Side-chain changes in an antibody Fv modelled against snakin-2

The site on snakin-2 isoform X2, a cysteine-rich plant protein from Pentapetalae, poses a mixed chemical problem. A binder must accommodate long, positively charged arginine and lysine side chains while covering helical surfaces where glycines leave the backbone exposed. Every structure and binding outcome here comes from prediction, and none from measurement.

Target sequence: MWQGATSVNTYPPTKIDCGKACAARCVLSKRPNLCNRACGTCCGRCNCVPPGTSGNYESCDCYAQMTTRGNQKKCP

Starting Fv: VH: EVQLVESGGGLVQPGGSLRLSCAASGFSIDDYEMHWVRQAPGKGLEWVAYIDLDGSLTSYADSVKGRFTISADTSKNTAYLQMNSLRAEDTAVYYCARATWDKEDDVLRFYWGQGTLVTVSS VL: DIQMTQSPSSLSASVGDRVTITCRASQSVIIFLAWYQQKPGKAPKLLIYSASSLESGVPSRFSGSGSGTDFTLTISSLQPEDFATYYCQQGFSPPFTFGQGTKVEIK

Co-folded model of the target and the binder:
């Protein structure tokens, strides 16, 4: 499903370690369990987490596009 | 007091359909994730699906993807599992569970209903 | 998908024994690991959440430890009512998979 959008990629993406990626993403969070749990859900769905502790959402469109019912980002 | 009551189980032939209901009381399903977990006779627990009404997110186990649909009706405070193209291996007790978020820990904790039996047999 | 592997699949022990059950995740689930007890004909009952936090109303003889990929449930002094099957579940990332279960039989 996901591979049709990128056309130049000849290999399926490697499954990332969501635990490791989310720990890095959430290191500055005031609510680290909430951050890691939300990140884990998003990472499991998207197989990606933006680099750094904030921003950089352009690196992961799936992660960037999930929103709450109040139209705020679901993924940290 | 929190209560989850599953219903809609029964005997169905392979290829058939059933809709399970999970009626919730003592809390609003809007504020929680609602999950389905099943257990085949003499076997272990298998997570099936969840719905998070905040953002309308759903996810399914690979074994049921494309055949089962989780949904909710907030006006009836009820979650549903629509099961299509049923197979013998779908025979199980189906449990509804609420995942609760503790404000202090922000972690997922399951609280379970009593279960409803689905038997898929020719 | 994150596979959860419990060990042992079954065990027999005497009242008063210390019982240890392990659960290994195929990749890190941080601390998002729960333990459940299930008796025949009943729904599972939550014992431990967040790897080591004891659910309200659960006897203090139950404890959990671990983080990352390796987790342990311990019953410090086995009681007759502890005859049951025990399951771990990761709650970090969907699908929220369970271990295969450990049946504890009282001699």
């Amino acid at each position: 499903m996901w591979q049709g959008a990128t056309s130049v990629n000849t290999y399926p993406p490697t499954k990332i370690d969501c635990g490791k990626a989310c720990a890095a993403r959430c290191v500055l969070s005031k609510r680290p369990n909430l951050c890691n749990r939300a990140c884990g859900t998003c990472c499991g769905r998207c197989n990606c987490v933006p680099p750094g502790t904030s921003g950089n959402y352009e690196s992961c469109d799936c992660y960037a596009q999930m929103t709450t019912r109040g139209n705020q980002k679901k993924c940290p | 007091e929190v209560q989850l009551v599953e219903s809609g189980g029964g005997l169905v032939q392979p290829g058939g359909s059933l809709r399970l209901s999970c009626a919730a009381s003592g809390f609003s399903i809007d504020d929680y994730e609602m999950h389905w977990v099943r257990q085949a006779p003499g076997k272990g627990l298998e997570w099936v699906a969840y719905i998070d009404l905040d953002g309308s997110l759903t996810s399914y186990a690979d074994s049921v993807k494309g055949r089962f649909t989780i949904s909710a009706d907030t006006s009836k405070n009820t979650a549903y599992l629509q099961m299509n193209s049923l197979r013998a291996e779908d025979t199980a007790v189906y449990y509804c569970a609420r995942a609760t978020w503790d404000k202090e820990d922000d972690v997922l904790r399951f609280y379970w209903g009593q279960g409803t039996l689905v038997t898929v047999s020719s | 998908d994150i596979q959860m592997t419990q060990s042992p699949s079954s065990l027999s022990a005497s009242v008063g024994d210390r019982v240890t059950i392990t659960c290994r995740a195929s990749q890190s689930v941080i601390i998002f690991l729960a333990w459940y007890q299930q008796k025949p004909g009943k729904a599972p009952k939550l014992l431990i959440y967040s790897a080591s936090s004891l659910e309200s109303g659960v006897p203090s003889r139950f404890s959990g430890s671990g983080s990352g990929t390796d987790f342990t449930l311990t019953i410090s002094s086995l009681q007759p009512e502890d005859f049951a099957t025990y399951y771990c579940q990761q709650g970090f990332s969907p699908p929220f998979t369970f271990g295969q279960g450990t049946k504890v039989e009282i001699k």

Numbering is sequential along each chain, not by an antibody convention. Binder residues are marked heavy or light, and unmarked residues belong to the target. Each mutant is compared with the parent sequence, the best design up to that point.

1. This mutant combines heavy tyrosine 50 to threonine, heavy aspartate 106 to asparagine and light phenylalanine 92 to proline. The tyrosine grazes Thr41, the aspartate pairs with Arg31 and touches Leu34, and the phenylalanine covers Cys18, Gly19, Cys22 and Gly40. The predicted effect is strongly negative. No reliable complex emerges, and the losses of a charge and two aromatic rings cannot be weighed separately.

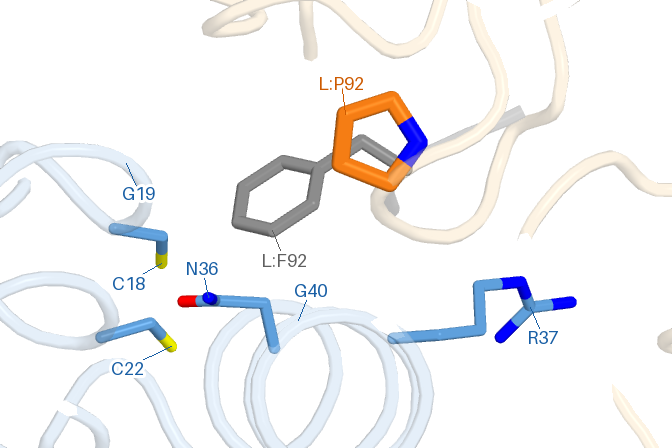
Light phenylalanine 92 (gray) to proline (orange), overlaid on the parent pose, with target Cys18, Gly19, Cys22 and Gly40 among the residues in blue. Throughout, dashed lines are the polar contacts of just the one model drawn; the discussion ignores those that don't recur across predictions.

2. Heavy glycine 55 to glutamine replaces a residue in faint contact with Thr67 and Arg69. The modelled interaction gets weaker. Glutamine rests against Thr68 and Lys74, but heavy Asp52 loses its salt bridge to Lys74, suggesting that a side chain here disturbs the loop.

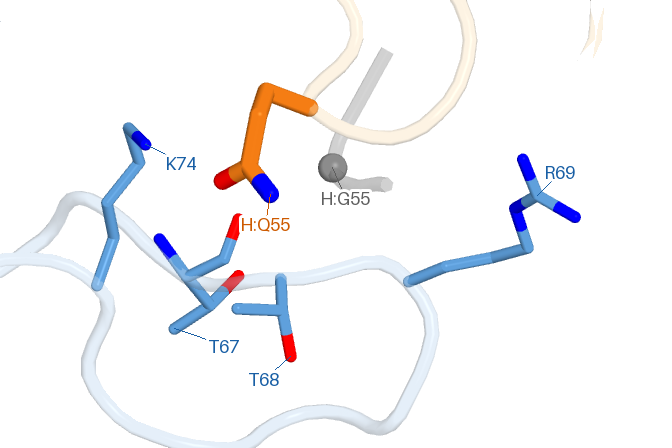
Heavy glycine 55 to glutamine, beside target Thr67, Thr68, Arg69 and Lys74.

3. Light proline 94 to alanine removes a ring that brushes Gly40, Thr41 and Gly44. This is predicted to be harmful. Alanine makes no lasting contact, and its freer backbone may hold the third light-chain loop less firmly in shape.

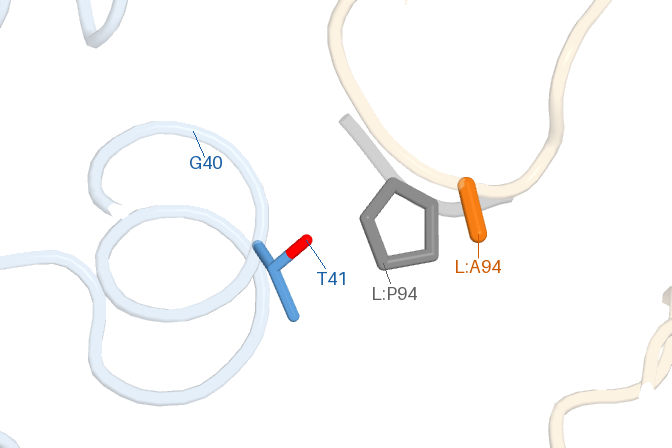
Light proline 94 to alanine, near target Gly40 and Thr41.

4. Light phenylalanine 92 to proline now comes alone, taking the aromatic ring off Cys18, Gly19, Cys22 and Gly40. The modelled interaction gets much weaker, with no dependable binding orientation. This change is therefore damaging by itself, probably because proline cannot cover the shallow patch and also constrains the loop.

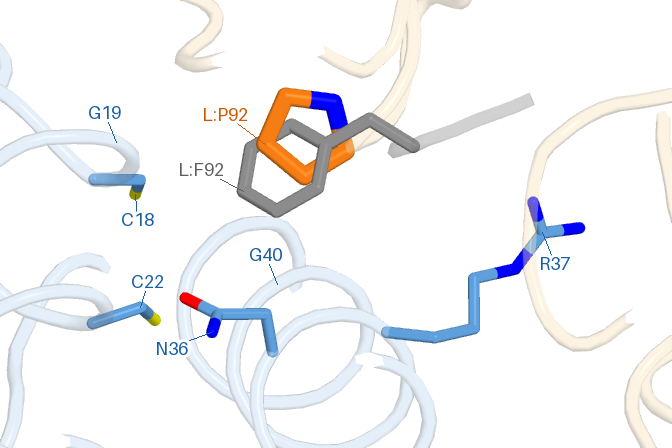
Light phenylalanine 92 to proline, facing target Cys18, Gly19, Cys22 and Gly40.

5. Heavy leucine 57 to lysine alters a side chain lying against Arg45, Met66 and Lys74. It is predicted to be very harmful, and the Fv can no longer be placed with confidence. Leucine can rest on the carbon stems of the basic residues, whereas lysine probably repels their charged tips.

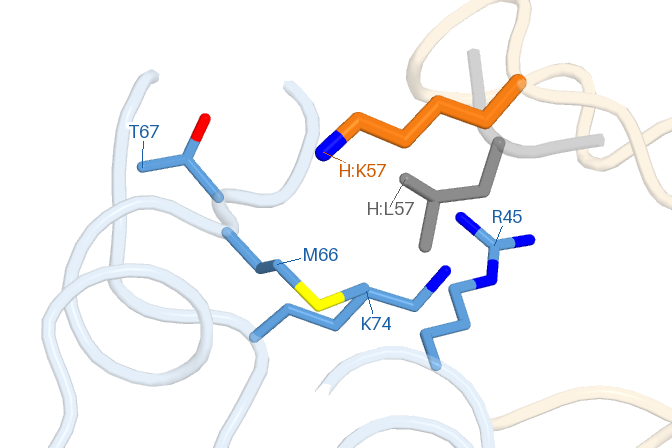
Heavy leucine 57 to lysine, among target Arg45, Met66, Thr67 and Lys74.

6. Light phenylalanine 32 to aspartate replaces a ring that contacts Asn33, Asn36 and Arg37. A large negative effect is predicted, and the position of the Fv becomes uncertain. Despite the nearby arginine, burying a short carboxylate probably costs both hydration and nonpolar contact.

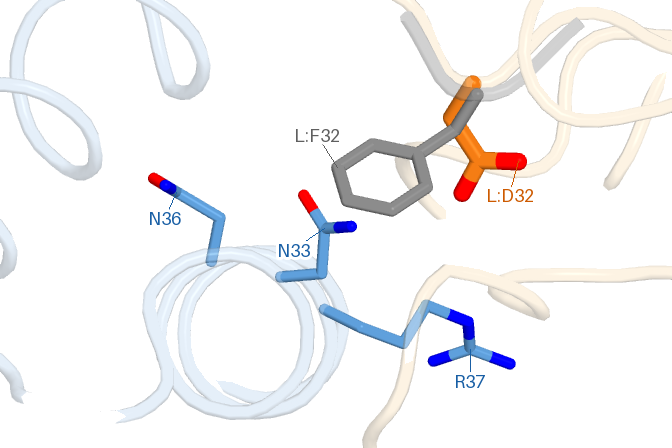
Light phenylalanine 32 to aspartate, overlaid on the parent pose beside target Asn33, Asn36 and Arg37.

7. Heavy leucine 53 to glutamate accompanies light isoleucine 30 to leucine and light glycine 91 to glutamine. Beforehand, the heavy leucine skims Arg69, the isoleucine meets Gly19 and Asn36, and the glycine backbone hydrogen-bonds to Arg37. The modelled interaction gets stronger, and this mutant becomes the parent sequence. Both light positions keep their contacts, while the glutamate has no steady partner. Elsewhere, heavy Ser56 gains a hydrogen bond to Lys74 and light Ser93 settles against Gly40. Added negative charge may suit this basic site, but no single change can be credited.

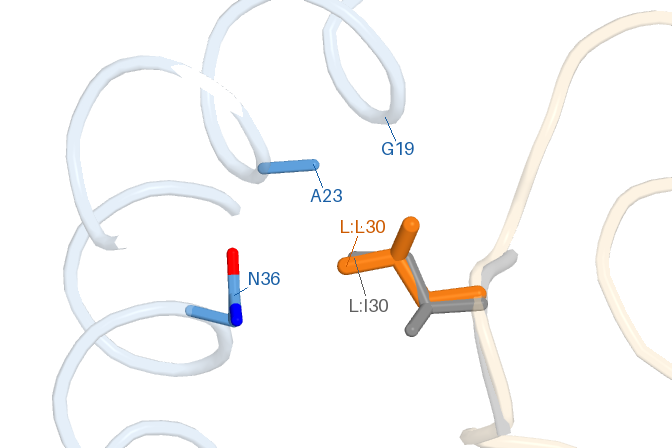
Light isoleucine 30 to leucine, with target Gly19, Ala23 and Asn36.

8. The changes are heavy aspartate 106 to phenylalanine, heavy leucine 108 to phenylalanine and light phenylalanine 92 to leucine. The old residues respectively engage Arg31, Asn33 and Leu34, graze Arg37, and cover the cysteine and glycine patch. Together they are predicted to be very harmful to replace in this way. Heavy Phe106 touches Asn33 and Leu34 without the former salt bridge or hydrogen bond, heavy Phe108 meets Arg37, and light Leu92 reaches only Cys18 and Gly40. The new packing apparently fails to repay what is lost.

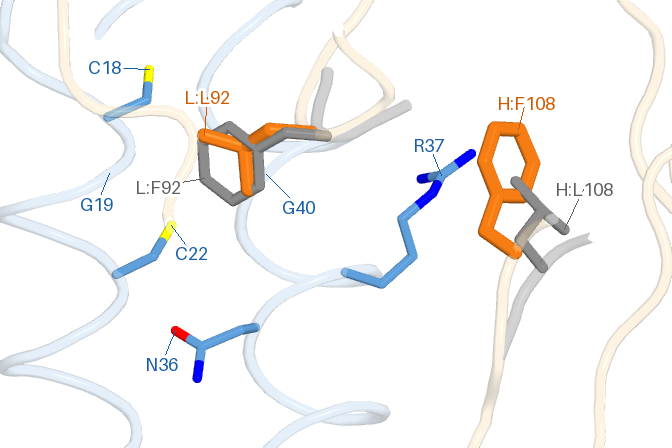
Light phenylalanine 92 to leucine and heavy leucine 108 to phenylalanine, with target Cys18, Gly19, Cys22, Arg37 and Gly40.

9. Light phenylalanine 32 to leucine revisits the ring beside Asn33, Asn36 and Arg37. The predicted effect is positive, and the change is carried forward. Leucine keeps these partners, light Leu30 reaches Ala23, and heavy Asp106 trades its Arg31 salt bridge for packing there and a hydrogen bond to the Asn33 backbone. Given the aspartate result, this position seems to need nonpolar bulk, though not a ring.

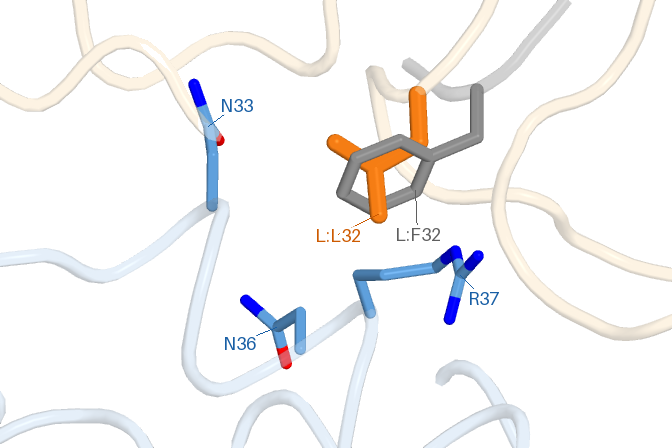
Light phenylalanine 32 to leucine, against target Asn33, Asn36 and Arg37.

10. The light chain receives leucine 30 to valine, isoleucine 31 to leucine and serine 93 to glycine. The original leucine spans Gly19, Ala23 and Asn36, the isoleucine brushes Asn33, and the serine hydrogen-bonds to the Gly40 backbone. The modelled interaction weakens. Valine misses Ala23, light Leu31 stays marginal and glycine loses the hydrogen bond, although light Ser28 now touches Gly19. Either shortened side chain could be responsible.

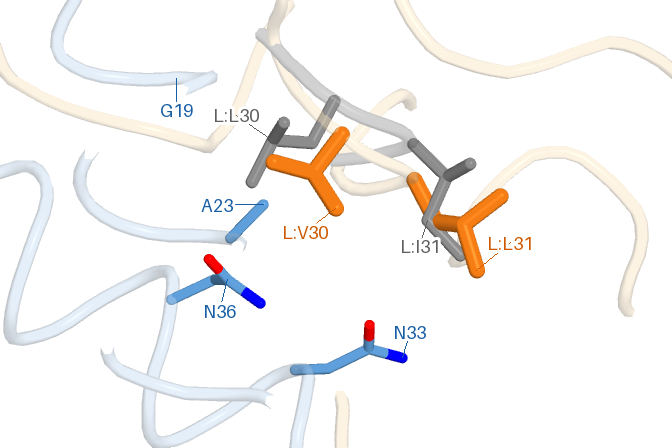
Light leucine 30 to valine and light isoleucine 31 to leucine, near target Gly19, Ala23, Asn33 and Asn36.

11. Heavy serine 56 to threonine adds a methyl group to a residue hydrogen-bonded to Lys74. It is predicted to be harmless but brings no clear gain, so serine stays. Threonine keeps the bond and touches Arg69, while heavy Asp54 meets Thr68. These added contacts appear to matter little.

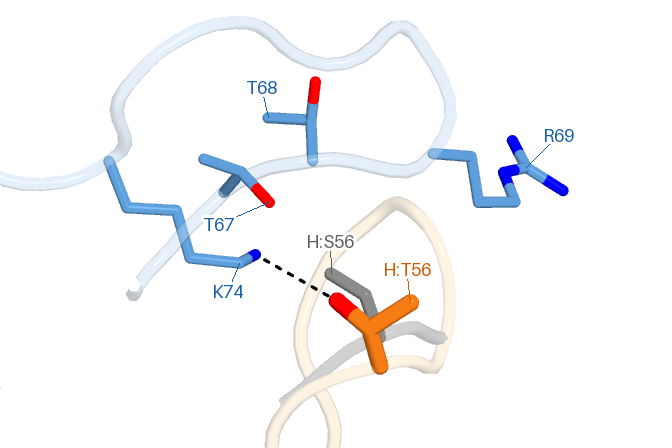
Heavy serine 56 to threonine, beside target Thr67, Thr68, Arg69 and Lys74.

12. Light proline 94 to methionine exchanges a ring that now rests on Thr41. The predicted effect is negative. Methionine keeps that contact and adds a hydrogen bond through its backbone, but heavy Ser56 loses its bond to Lys74. Since alanine also fares worse, proline's rigidity is its likely advantage.

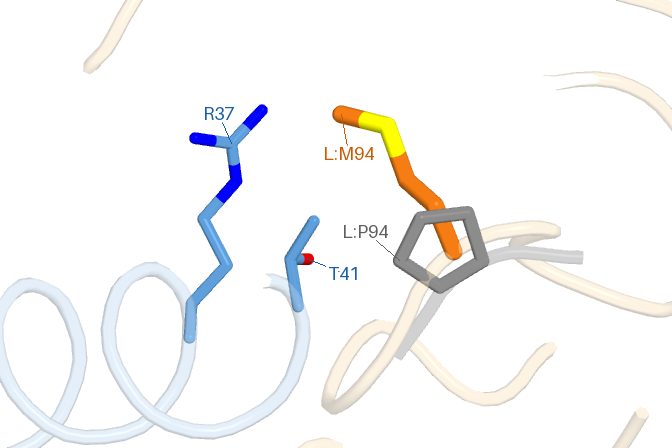
Light proline 94 to methionine, near target Arg37 and Thr41.

13. Light isoleucine 31 to serine replaces a nonpolar side chain that scarcely reaches Asn33. The change is predicted to be helpful and enters the parent sequence. Serine has no stable target contact, yet heavy Asp54 meets Thr68 and the backbones of heavy Asp102 and heavy Asp105 hydrogen-bond to Arg31. A small polar residue may suit the interface edge, but local contacts do not explain these distant gains.

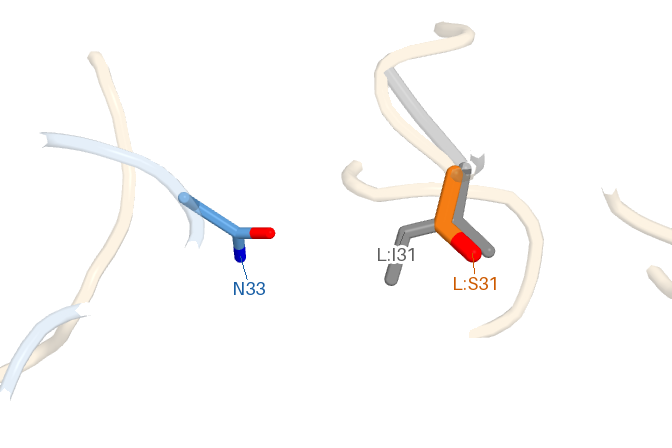
Light isoleucine 31 to serine, with target Asn33.

14. Heavy glutamate 33 to glutamine neutralizes the salt-bridge partner of Arg37. The modelled interaction becomes far weaker. Glutamine only grazes Arg37, the backbone bonds to Arg31 disappear, and light Leu30 leaves Ala23. Because the two side chains are similar in size, the charge is probably what anchors the interface here.

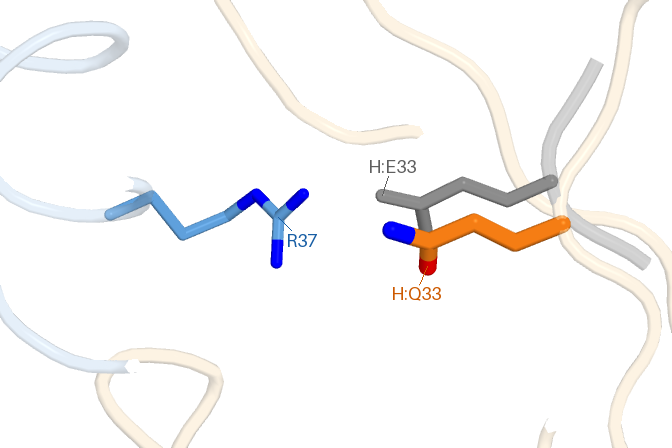
Heavy glutamate 33 to glutamine, facing target Arg37.

15. Heavy serine 56 to alanine removes the hydroxyl from a residue that touches Arg69 and bonds to Lys74. The predicted effect is neutral, and the parent sequence is retained. Alanine contacts Thr68 instead. The hydrogen bond seems dispensable, perhaps because nearby heavy-chain aspartates already satisfy Lys74.

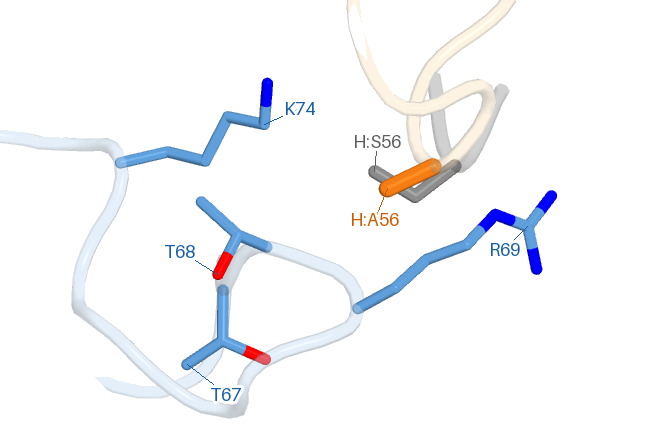
Heavy serine 56 to alanine, beside target Thr67, Thr68, Arg69 and Lys74.

16. Heavy aspartate 106 to glutamate lengthens a residue that, in this parent sequence, forms a salt bridge with Arg31, touches Pro32 and bonds to the backbones of Asn33 and Leu34. It is predicted to be harmful. Glutamate keeps those backbone bonds but loses the salt bridge and Pro32. Hydrogen bonds from heavy Asp102 and heavy Asp105 to Arg31, and from light Gln91 to Arg37, also go. The extra methylene probably displaces a closely fitted loop.

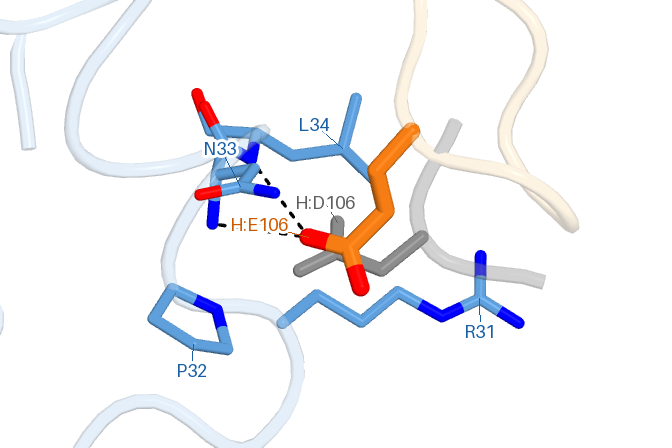
Heavy aspartate 106 to glutamate, with target Arg31, Pro32, Asn33 and Leu34.

17. Heavy glycine 55 to asparagine joins heavy aspartate 102 to glutamate and light leucine 30 to alanine. The glycine and aspartate backbones bond to Arg69 and Arg31 respectively, and the leucine spans Gly19, Ala23 and Asn36. The modelled interaction gets weaker. Asparagine preserves its bond, glutamate loses steady contact and alanine retains only Asn36. Heavy Lys103 picks up Arg31 and light Ser28 meets Gly19, but heavy Asp105 and heavy Asp106 lose polar links to Arg31, as does light Ser50 to Asn33. Lost packing and loop rearrangement may both contribute.

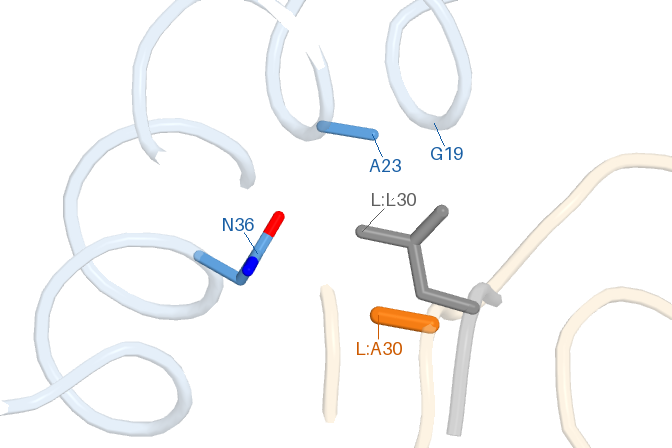
Light leucine 30 to alanine, near target Gly19, Ala23 and Asn36.

The best design is mutant 13, whose modelled interaction is far stronger than that of the starting Fv and whose interface is confidently predicted. It carries heavy Glu53 with light Leu30, Ser31, Leu32 and Gln91.

Final Fv: VH: EVQLVESGGGLVQPGGSLRLSCAASGFSIDDYEMHWVRQAPGKGLEWVAYIDEDGSLTSYADSVKGRFTISADTSKNTAYLQMNSLRAEDTAVYYCARATWDKEDDVLRFYWGQGTLVTVSS VL: DIQMTQSPSSLSASVGDRVTITCRASQSVLSLLAWYQQKPGKAPKLLIYSASSLESGVPSRFSGSGSGTDFTLTISSLQPEDFATYYCQQQFSPPFTFGQGTKVEIK

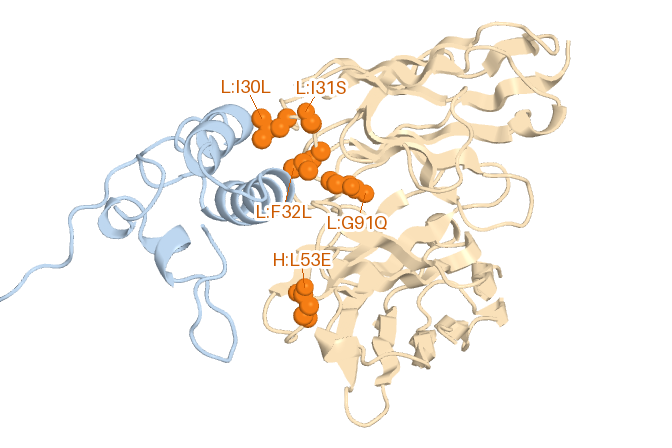
The final complex, with the target pale blue, the binder pale orange and side chains that differ from the start as orange spheres.

The predictions favor precisely placed acids against this target's basic residues: heavy Glu33 at Arg37, a short aspartate at heavy 106 beside Arg31 and, judging from contacts alone, heavy Asp52 and heavy Asp54 at Lys74. They also favor nonpolar cover, with light Phe92 over the cysteine and glycine patch, heavy Leu57 against Arg45, Met66 and Lys74, and light Leu32 along Asn33, Asn36 and Arg37. Leucine appears to suit light 30, although it is tested only alongside other changes.

In the supporting loops, the models prefer glycine at heavy 55, proline at light 94 and serine over isoleucine at light 31, while heavy 56 accepts serine, threonine or alanine. They disfavor putting charge into the nonpolar contacts, neutralizing heavy Glu33, lengthening heavy Asp106 and giving up the aromatic ring at light 92.